The target is a TerB family tellurite resistance protein from Rhodocyclales; the sequence shown may be only one domain of it.

Target sequence: MRSYPDDSTEAVARVVSLAMLVDGGLDPAETALVARSGMIEQLGLSPDGFDRVVQDFCHDLLQCSAHWSAGRLSLSPEVVEQLLGEIHQPAQRVRLLRTMLEIVAADGRVTQAEAALLSHAMRRWGDDLEH

The binding site is mostly helical. Its greasy part includes the target's P90, V94, L97, L101, L118, M122, W125 and L129. Charged residues sit around it: R98, E102, R123, D127 and E130. A loop stretch, G108 to T111, leads into Q112, and D23, G71 and R72 lie nearby.

The binder is an 89-residue minibinder. Its helix 1 supplies most of the contacts, helped by the loop before it and by helix 3.

Starting sequence: SRRRRERRVSEETLREFFEDLIRFVALYLEEFPERREEIRRRLREGEEDEDEFFDRFIYFILESALAVLDGERPREEVIEELVEYVLRR

This is the structural model for those sequences.
């Protein structure tokens, strides 16, 4: 899993990509929601730039021995901590949480895997606020 | 339906999710009081689309977090209401 600079466009885009992939693939409804949310444009990425981050992330997942079970992505806690640990700015964390909530609620329901990912992010970033 | 097994969050997981969410939002609003005042203003003006599920969900979360932060409602009460809100969908 490659490292990106803290709060970089790529680091943020990769966390968005993780939220889209946690249920085992890119859903057209989720992809369309991300496109119209303006989050990627706010980061200064073109559609091709975002696609490149997604492709690089998928490539790294294959090399990190990511576990795929029943069409679902399973990552070690250490990899998840690496991805979340690259985001430090509080305003960025809130925008990401809102975007991830929109992605996971796109069909009106939250899955077990999506809830677990968001809980992990909220605990990690909430702990930072207490200190 | 195909994703019923994977998509169905347990009540326990959903409760933990809202505990983490309300804790995070309350901590954030406590750290950034200007954001807290901005959100109160937006809630009073009622500018969201009330027919959109996501906008109502965000509105409910923000109201609940503020009520907990202000000491107006117990945390456990708002978490159970959020759980019931999602489970009734």
């Amino acid at each position: 899993m490659r490292s990106y600079p803290d709060d970089s466009t790529e680091a943020v885009a990769r966390v968005v990509s993780l939220a889209m992939l946690v249920d085992g693939g890119l859903d057209p409804a989720e992809t369309a929601l991300v496109a119209r949310s303006g989050m990627i444009e706010q980061l200064g990425l073109s559609p091709d730039g975002f696609d490149r981050v997604v492709q690089d992330f998928c490539h790294d997942l294959l090399q990190c021995s990511a576990h795929w079970s029943a069409g679902r992505l399973s990552l070690s806690p250490e990899v998840v901590e690496q991805l979340l640990g690259e985001i430090h700015q509080p305003a960025q964390r809130v925008r990401l949480l809102r975007t991830m909530l929109e992605i996971v609620a796109a069909d009106g329901r939250v899955t077990q895997a999506e809830a677990a990912l968001l809980s992990h992010a909220m605990r990690r970033w909430g702990d930072d606020l207490e200190h | 339906s195909r994703r019923r097994r994977e998509r169905r969050v347990s009540e326990e997981t959903l409760r933990e999710f809202f505990e983490d969410l309300i804790r995070f939002v309350a901590l954030y609003l406590e750290e950034f009081p200007e954001r807290r005042e901005e959100i109160r203003r937006r809630l009073r003006e009622g500018e969201e689309d009330e027919d959109e599920f996501f906008d109502r969900f965000i509105y409910f979360i923000l109201e609940s977090a503020l009520a907990v932060l202000d000491g107006e409602r117990p945390r456990e009460e708002v978490i159970e209401e959020l759980v019931e809100y999602v489970l009734r969908r």

Structures and binding effects here are all computed estimates, and only experiments could confirm them. Each trial applies its replacements to the template, the best design so far. The variant becomes the new template only if it is predicted to bind better.

## Trial 1

After R5→F, D20→Y, F24→T and F53→L, the predicted affinity for the target is much lower, so the template stays. In the template, the binder's D20 (helix 1) hydrogen-bonds to S119 and forms a salt bridge with R123, while F24 rests on V94, L97, M122, W125, G126 and L129. R5 has no steady contact and F53 only grazes G108. The variant's pose is too uncertain to read new contacts. Tyrosine has no charge to offer R123 and threonine is far smaller than phenylalanine, which may explain the drop, though the four changes can't be separated.

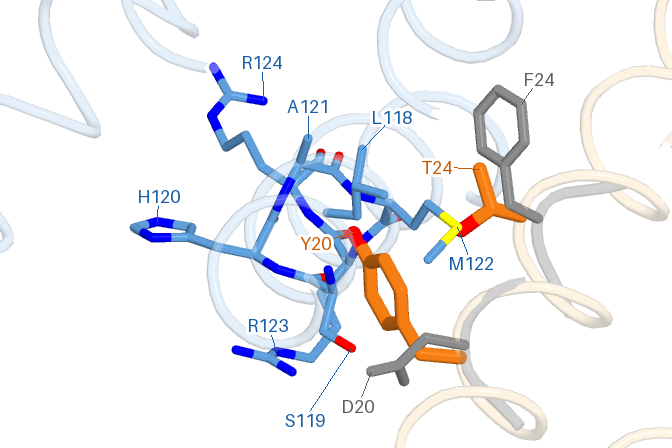
Binder replacements D20→Y and F24→T near target residues S119, M122 and R123, with the old side chain gray, the new one orange and the target blue, laid onto the earlier design's pose. The close-ups each come from a single predicted structure, whose polar contacts are dashed; the text goes by what most predictions agree on, which may be fewer bonds.

## Trial 2

Once the R23→H, F24→I, E31→M and I58→V variant is considered, binding is expected to decrease strongly relative to the template, which is kept. The binder's R23 (helix 1) makes salt bridges with D127 and E130, and E31, two turns on, lies against L129. On helix 3, I58 lightly meets R98 and L101. No replacement contact can be trusted. Isoleucine keeps position 24 greasy but not aromatic, and histidine is a weaker positive partner than arginine; either could contribute.

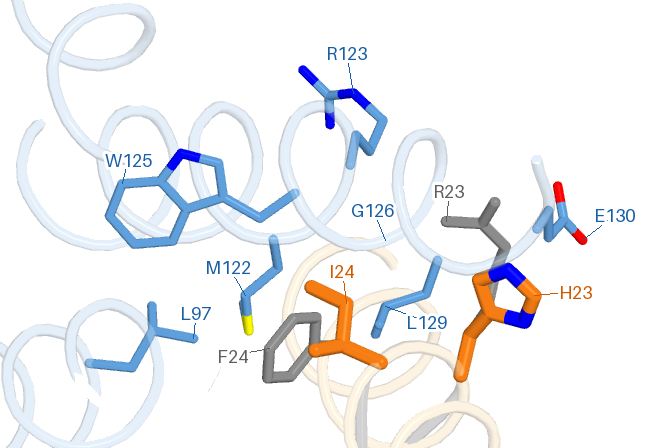
Binder replacements R23→H and F24→I near target residues M122, W125, L129 and E130, laid onto the earlier design's pose.

## Trial 3

With F17→G, R23→D, F24→L and F54→Y, engagement of the target is predicted to wane sharply, and the template stands. The binder's F17 (helix 1) covers L101, A115, L118 and M122; F54 (helix 3) covers R98, L101 and E102. The model settles on no reliable pose for the variant. Glycine has no side chain to fill F17's place, and aspartate would put negative charge near D127 and E130, so a loss is plausible without being assignable to one change.

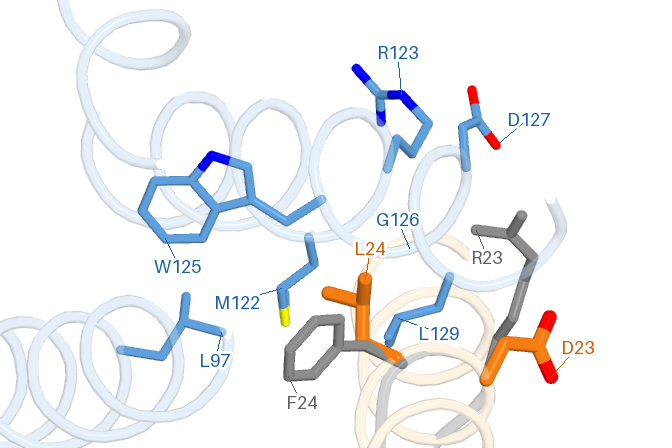
Binder replacements R23→D and F24→L near target residues M122, W125, D127 and L129, laid onto the earlier design's pose.

## Trial 4

Change: R23→K, F24→I, L27→E and F53→H. Predicted effect on the binder's hold on the target: much looser, so nothing is carried forward. The binder's L27 (helix 1) sits against G126, L129 and E130, beside the salt bridges of R23. The variant's contacts are unresolved. Lysine keeps the positive charge at 23, so the likelier trouble is glutamate, which brings a negative charge towards E130, or the lost aromatic ring at 24.

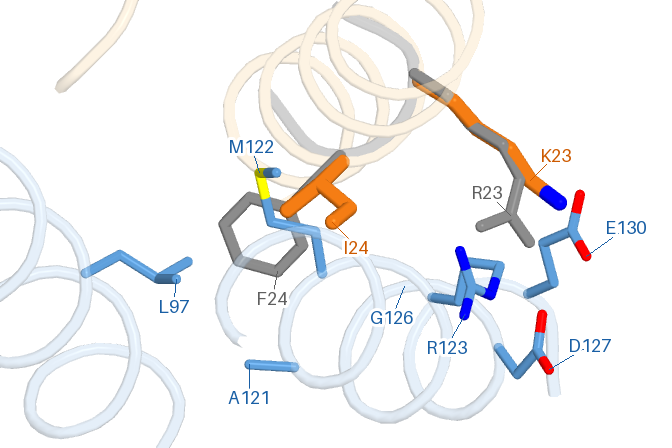
Binder replacements R23→K and F24→I near target residues L97, M122, D127 and E130, laid onto the earlier design's pose.

## Trial 5

When R23→M and Y28→L are introduced, the complex with the target is predicted to be much weaker, and the template remains. The binder's Y28 (helix 1) lies on P90 and V94, at the far end of the site from Q112. Neither new side chain can be placed with confidence. Methionine is uncharged and cannot form the salt bridges to D127 and E130, a probable part of the loss; how much leucine adds is unknown.

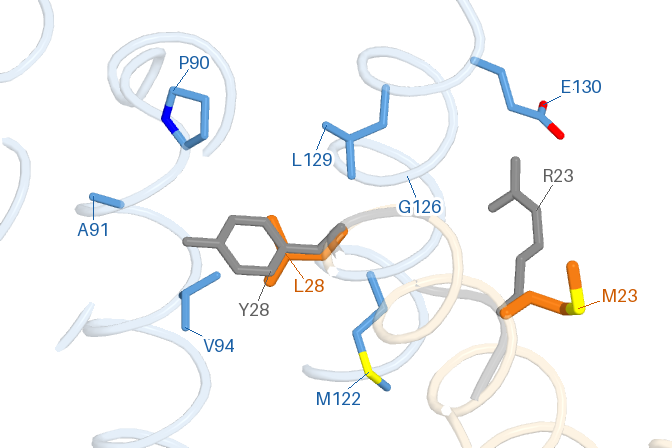
Binder replacements R23→M and Y28→L near target residues P90, V94, L129 and E130, laid onto the earlier design's pose.

## Trial 6

The thing to know about E31→M with F54→Y is that the pair is predicted to weaken the interaction with the target, though less drastically than the trials above. The template is kept. The binder's M31 now only skims L129. Y54 gains a hydrogen bond to R98 and stays on R98 and E102 but leaves L101, while F57 picks up A105. The added polar contact evidently doesn't compensate, perhaps because greasy contact with L101 and L129 shrinks.

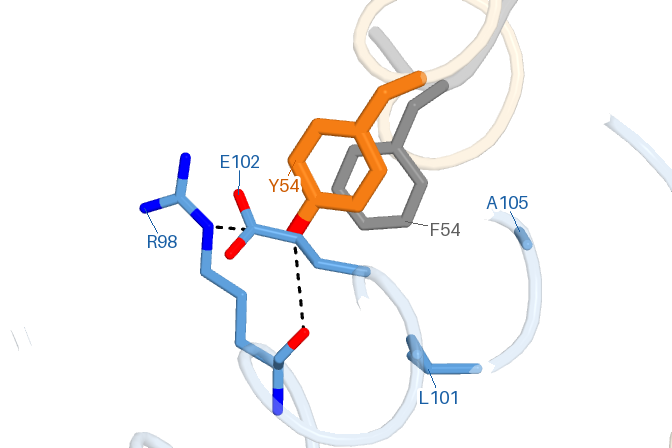
Binder replacement F54→Y near target residues R98, L101 and E102.

## Trial 7

After E16→R, F17→V, L21→Y and F32→L, the predicted affinity for the target is much lower, and the template holds. Three of these binder positions are on helix 1: E16 brushes S119, F17 covers L101, A115, L118 and M122, and L21 sits on M122. F32, in the loop after the helix, lies on P90. The new pose isn't dependable. Valine is greasy but much smaller than phenylalanine, so it may leave part of F17's surface uncovered.

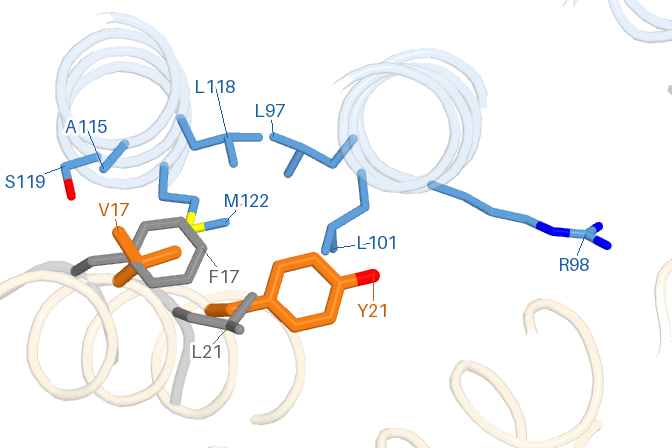
Binder replacements F17→V and L21→Y near target residues L101, L118 and M122.

## Trial 8

Once the E6→Q, R23→E, L27→N and R89→E variant is considered, binding is expected to decrease strongly relative to the template, which stays. Here the new contacts can be read. The binder's E23 sits near E130, like charge facing like, and N27 keeps only a light touch on E130. Q6 shifts from R72 to T111 and Q112, residue 89 stays clear of the target, and F17 loses L101. The swapped charge at 23 is a likely cause, alongside the loss of greasy contact at 27.

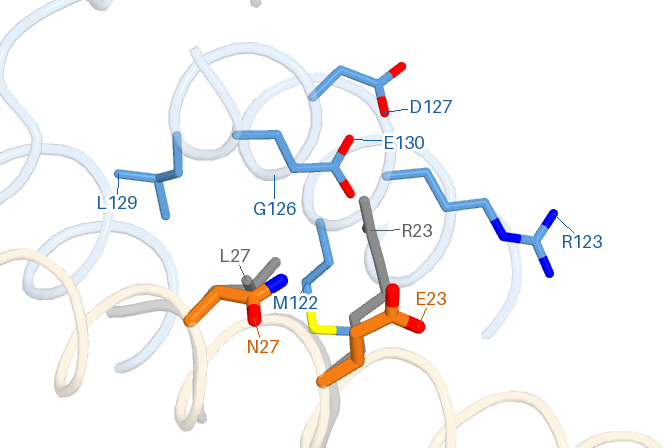
Binder replacements R23→E and L27→N near target residues G126, D127, L129 and E130.

## Trial 9

With T13→L and D20→L, engagement of the target is predicted to wane sharply, so neither is kept. The binder's T13, early in helix 1, hydrogen-bonds to Q112, and D20 pairs with S119 and R123. The variant's own contacts are unclear. Leucine can't make a side-chain hydrogen bond or a salt bridge, so both replacements give up polar partners, a plausible reason for the fall.

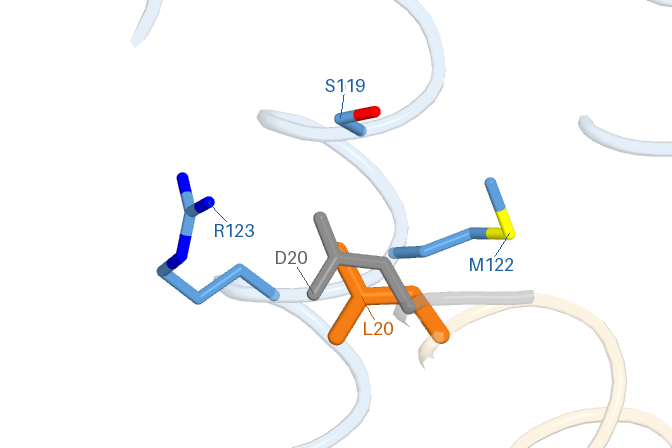
Binder replacement D20→L near target residues S119, M122 and R123.

## Trial 10

Change: R7→L, F17→Y, L21→I and I58→T. Predicted effect on the binder's hold on the target: much looser, and the template is retained. R7, in the binder's first loop, lightly meets T111 and Q112; the other three face greasy target residues such as L101 and M122. No firm pose emerges. Tyrosine keeps the ring but adds a polar hydroxyl among L101, L118 and M122, which may not suit them, though any of the other changes could matter too.

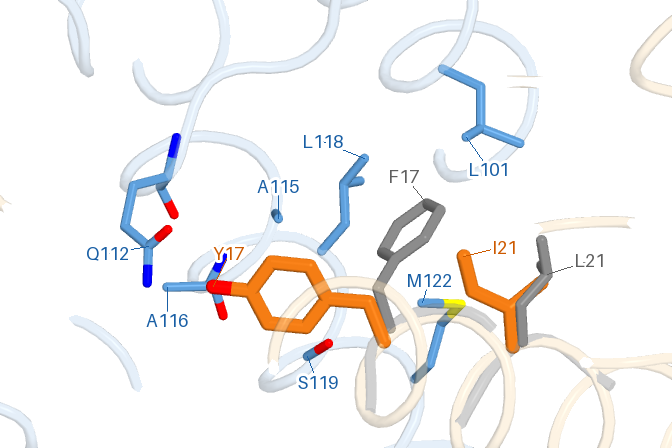
Binder replacements F17→Y and L21→I near target residues L101, L118 and M122, laid onto the earlier design's pose.

## Trial 11

When R42→D and D55→P are introduced, the complex with the target is predicted to be tighter, and this variant becomes the new template. The binder's D42 (helix 2) now comes lightly near R98, whereas P55 (helix 3) gives up D55's slight touch on the same residue. Nearby, F57 reaches A105 and I58 settles on L101. The extra greasy contact from helix 3 may help, but the two replacements aren't tested apart.

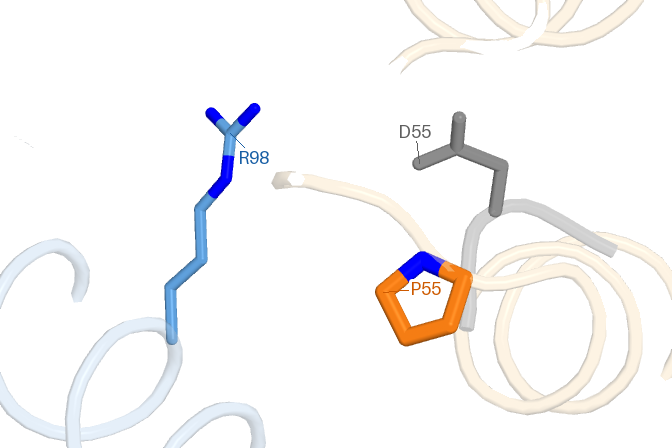
Binder replacement D55→P near target residue R98.

## Trial 12

The thing to know about R7→Q, R8→Q, F24→R and V86→L is that together they are predicted to weaken the interaction with the target greatly. The template from trial 11 stays. The binder's R7 and R8 make slight loop contacts around Q112, and V86 (helix 4) lies on V110. The variant's pose is unreliable. Arginine at 24 would set a positive charge among V94, L97, M122 and W125, a poor match for a mostly greasy patch.

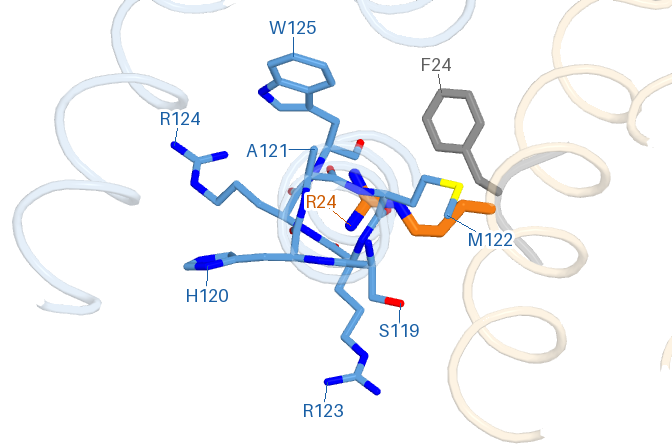
Binder replacement F24→R near target residues M122, R123 and W125, laid onto the earlier design's pose.

## Trial 13

After F24→Y and F54→A, the predicted affinity for the target is about the same, and the template is kept. The binder's Y24 holds L97, M122, W125, G126 and L129, losing only V94. A54 rests on E102 and A105, where F54 in this template merely grazed R98 and E102, and F53 gains A105. Tyrosine keeps the aromatic ring, which may be why position 24 tolerates it.

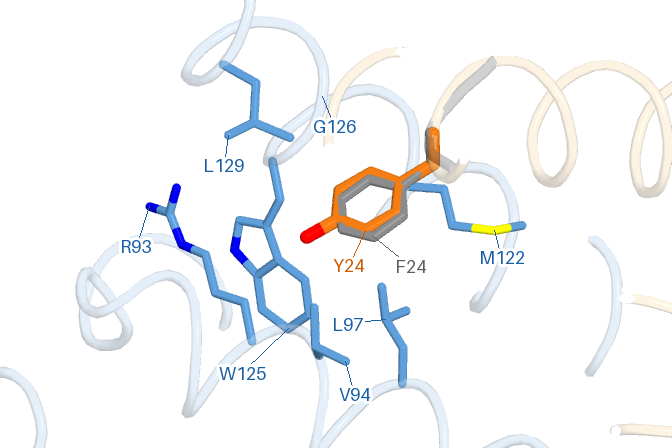
Binder replacement F24→Y near target residues V94, L97, M122, W125 and L129.

## Trial 14

Once the R4→F, R8→Q, S10→E and F17→T variant is considered, binding is expected to decrease strongly relative to the template, which stands. The binder's R4 loses its salt bridge with D107, and F4 only skims R72. E10 drops the backbone hydrogen bond that S10 made to Q112; Q8 touches Q112 as lightly as R8 did. T17 keeps faint contact with A115, L118, S119 and M122. Threonine is too small to cover what phenylalanine did, a likely contributor.

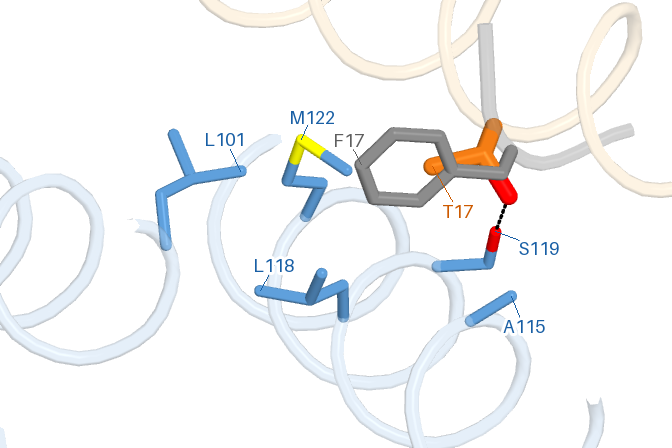
Binder replacement F17→T near target residues L101, A115, L118 and M122.

## Trial 15

With E16→Q and Y59→A, engagement of the target is predicted to persist essentially unchanged, and the template remains. The binder's Q16 (helix 1) brushes S119 and now R123, while residue 59 (helix 3) has no steady contact before or after. R7 ends up near R72, like charge by like. With so little contact at either position, a small effect is unsurprising.

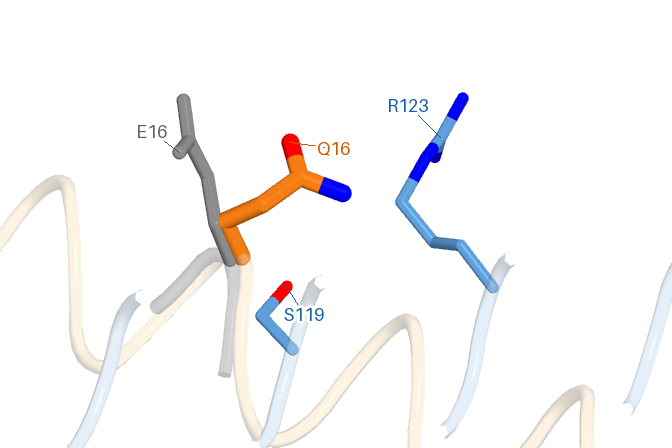
Binder replacement E16→Q near target residues S119 and R123.

## Trial 16

Change: E6→K, R8→P, S10→T and F54→A. Predicted effect on the binder's hold on the target: tighter, making this the new template. In the first loop, the binder's K6 lies on D23 and T111, P8 lightly meets V110, T111 and Q112, and T10 keeps the backbone hydrogen bond to Q112. V9 adds a backbone-to-backbone hydrogen bond with V110. On helix 3, A54 rests on E102 and A105, and F53 gains A105. Lysine's positive charge suits D23 better than glutamate's negative one, but the gain belongs to the set.

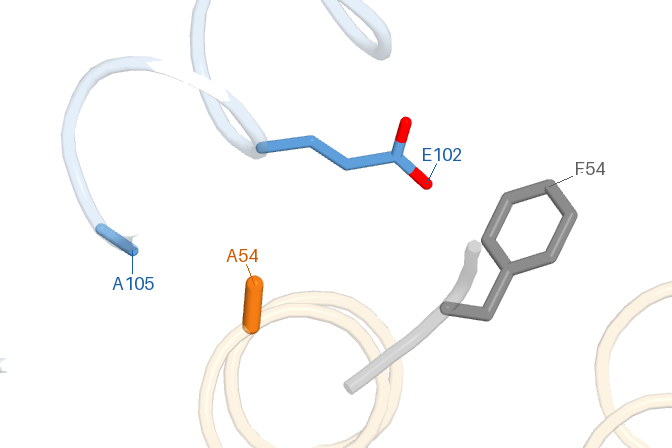
Binder replacement F54→A near target residues E102 and A105, with the old binder laid onto the new pose.

## Trial 17

When V9→G, T10→Q, L21→I and A54→F are introduced, the complex with the target is predicted to be much weaker, so the template stays. The pose shifts. The binder's G9 and Q10 keep only slight contacts, and the hydrogen bonds from V9, T10, R7 and T13 to V110 or Q112 disappear, as does K6's contact with D23. I21 still sits on M122, and F54 reaches L101 and E102. Glycine has no side chain to hold V110 and T111, which may loosen the loop.

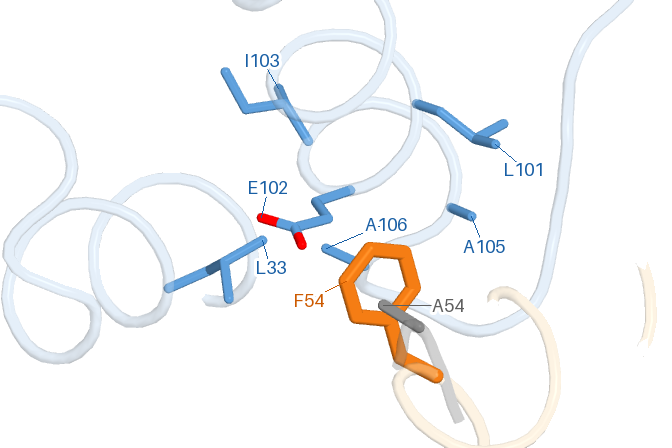
Binder replacement A54→F near target residues L101, E102 and A105.

## The best design and what the target wants

The trial 16 variant is the overall best by prediction. It differs from the start by E6→K, R8→P, S10→T, R42→D, F54→A and D55→P.

Final sequence: SRRRRKRPVTEETLREFFEDLIRFVALYLEEFPERREEIRRDLREGEEDEDEFAPRFIYFILESALAVLDGERPREEVIEELVEYVLRR

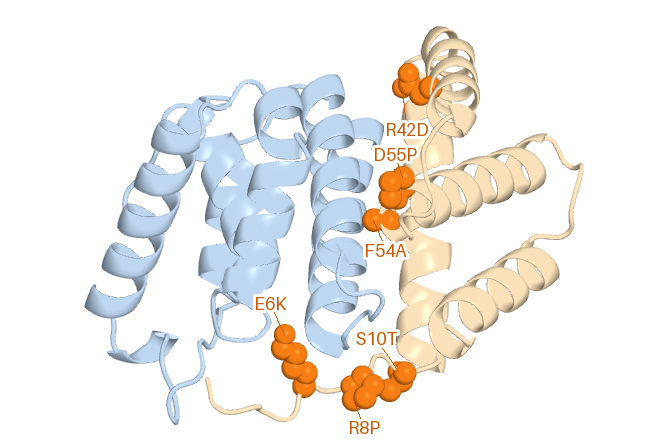
The whole final complex, with the target pale blue, the binder pale orange and the side chains that differ from the start as orange spheres.

The predictions favor a binder whose helix 1 carries the interface. Position 24 wants a large aromatic: phenylalanine serves, tyrosine is tolerated, and every variant with threonine, isoleucine, leucine or arginine there falls. Position 17 seems to want phenylalanine against L101, L118 and M122. Arginine at 23 answers D127 and E130, and aspartate at 20 answers S119 and R123; acids at 23 look especially unwise. Greasy side chains at 21 and 27 fit M122 and L129. These lessons come from combined replacements, so each carries some doubt.

The first loop should hold V110 and Q112 through hydrogen bonds, with a positive residue at 6 near D23. On helix 3, small alanine at 54 is compatible with the best design, beside F53, F57 and I58 on the patch from L101 to G108. What to avoid is shrinking the large greasy contacts, or placing charge where it meets a greasy surface or its own kind.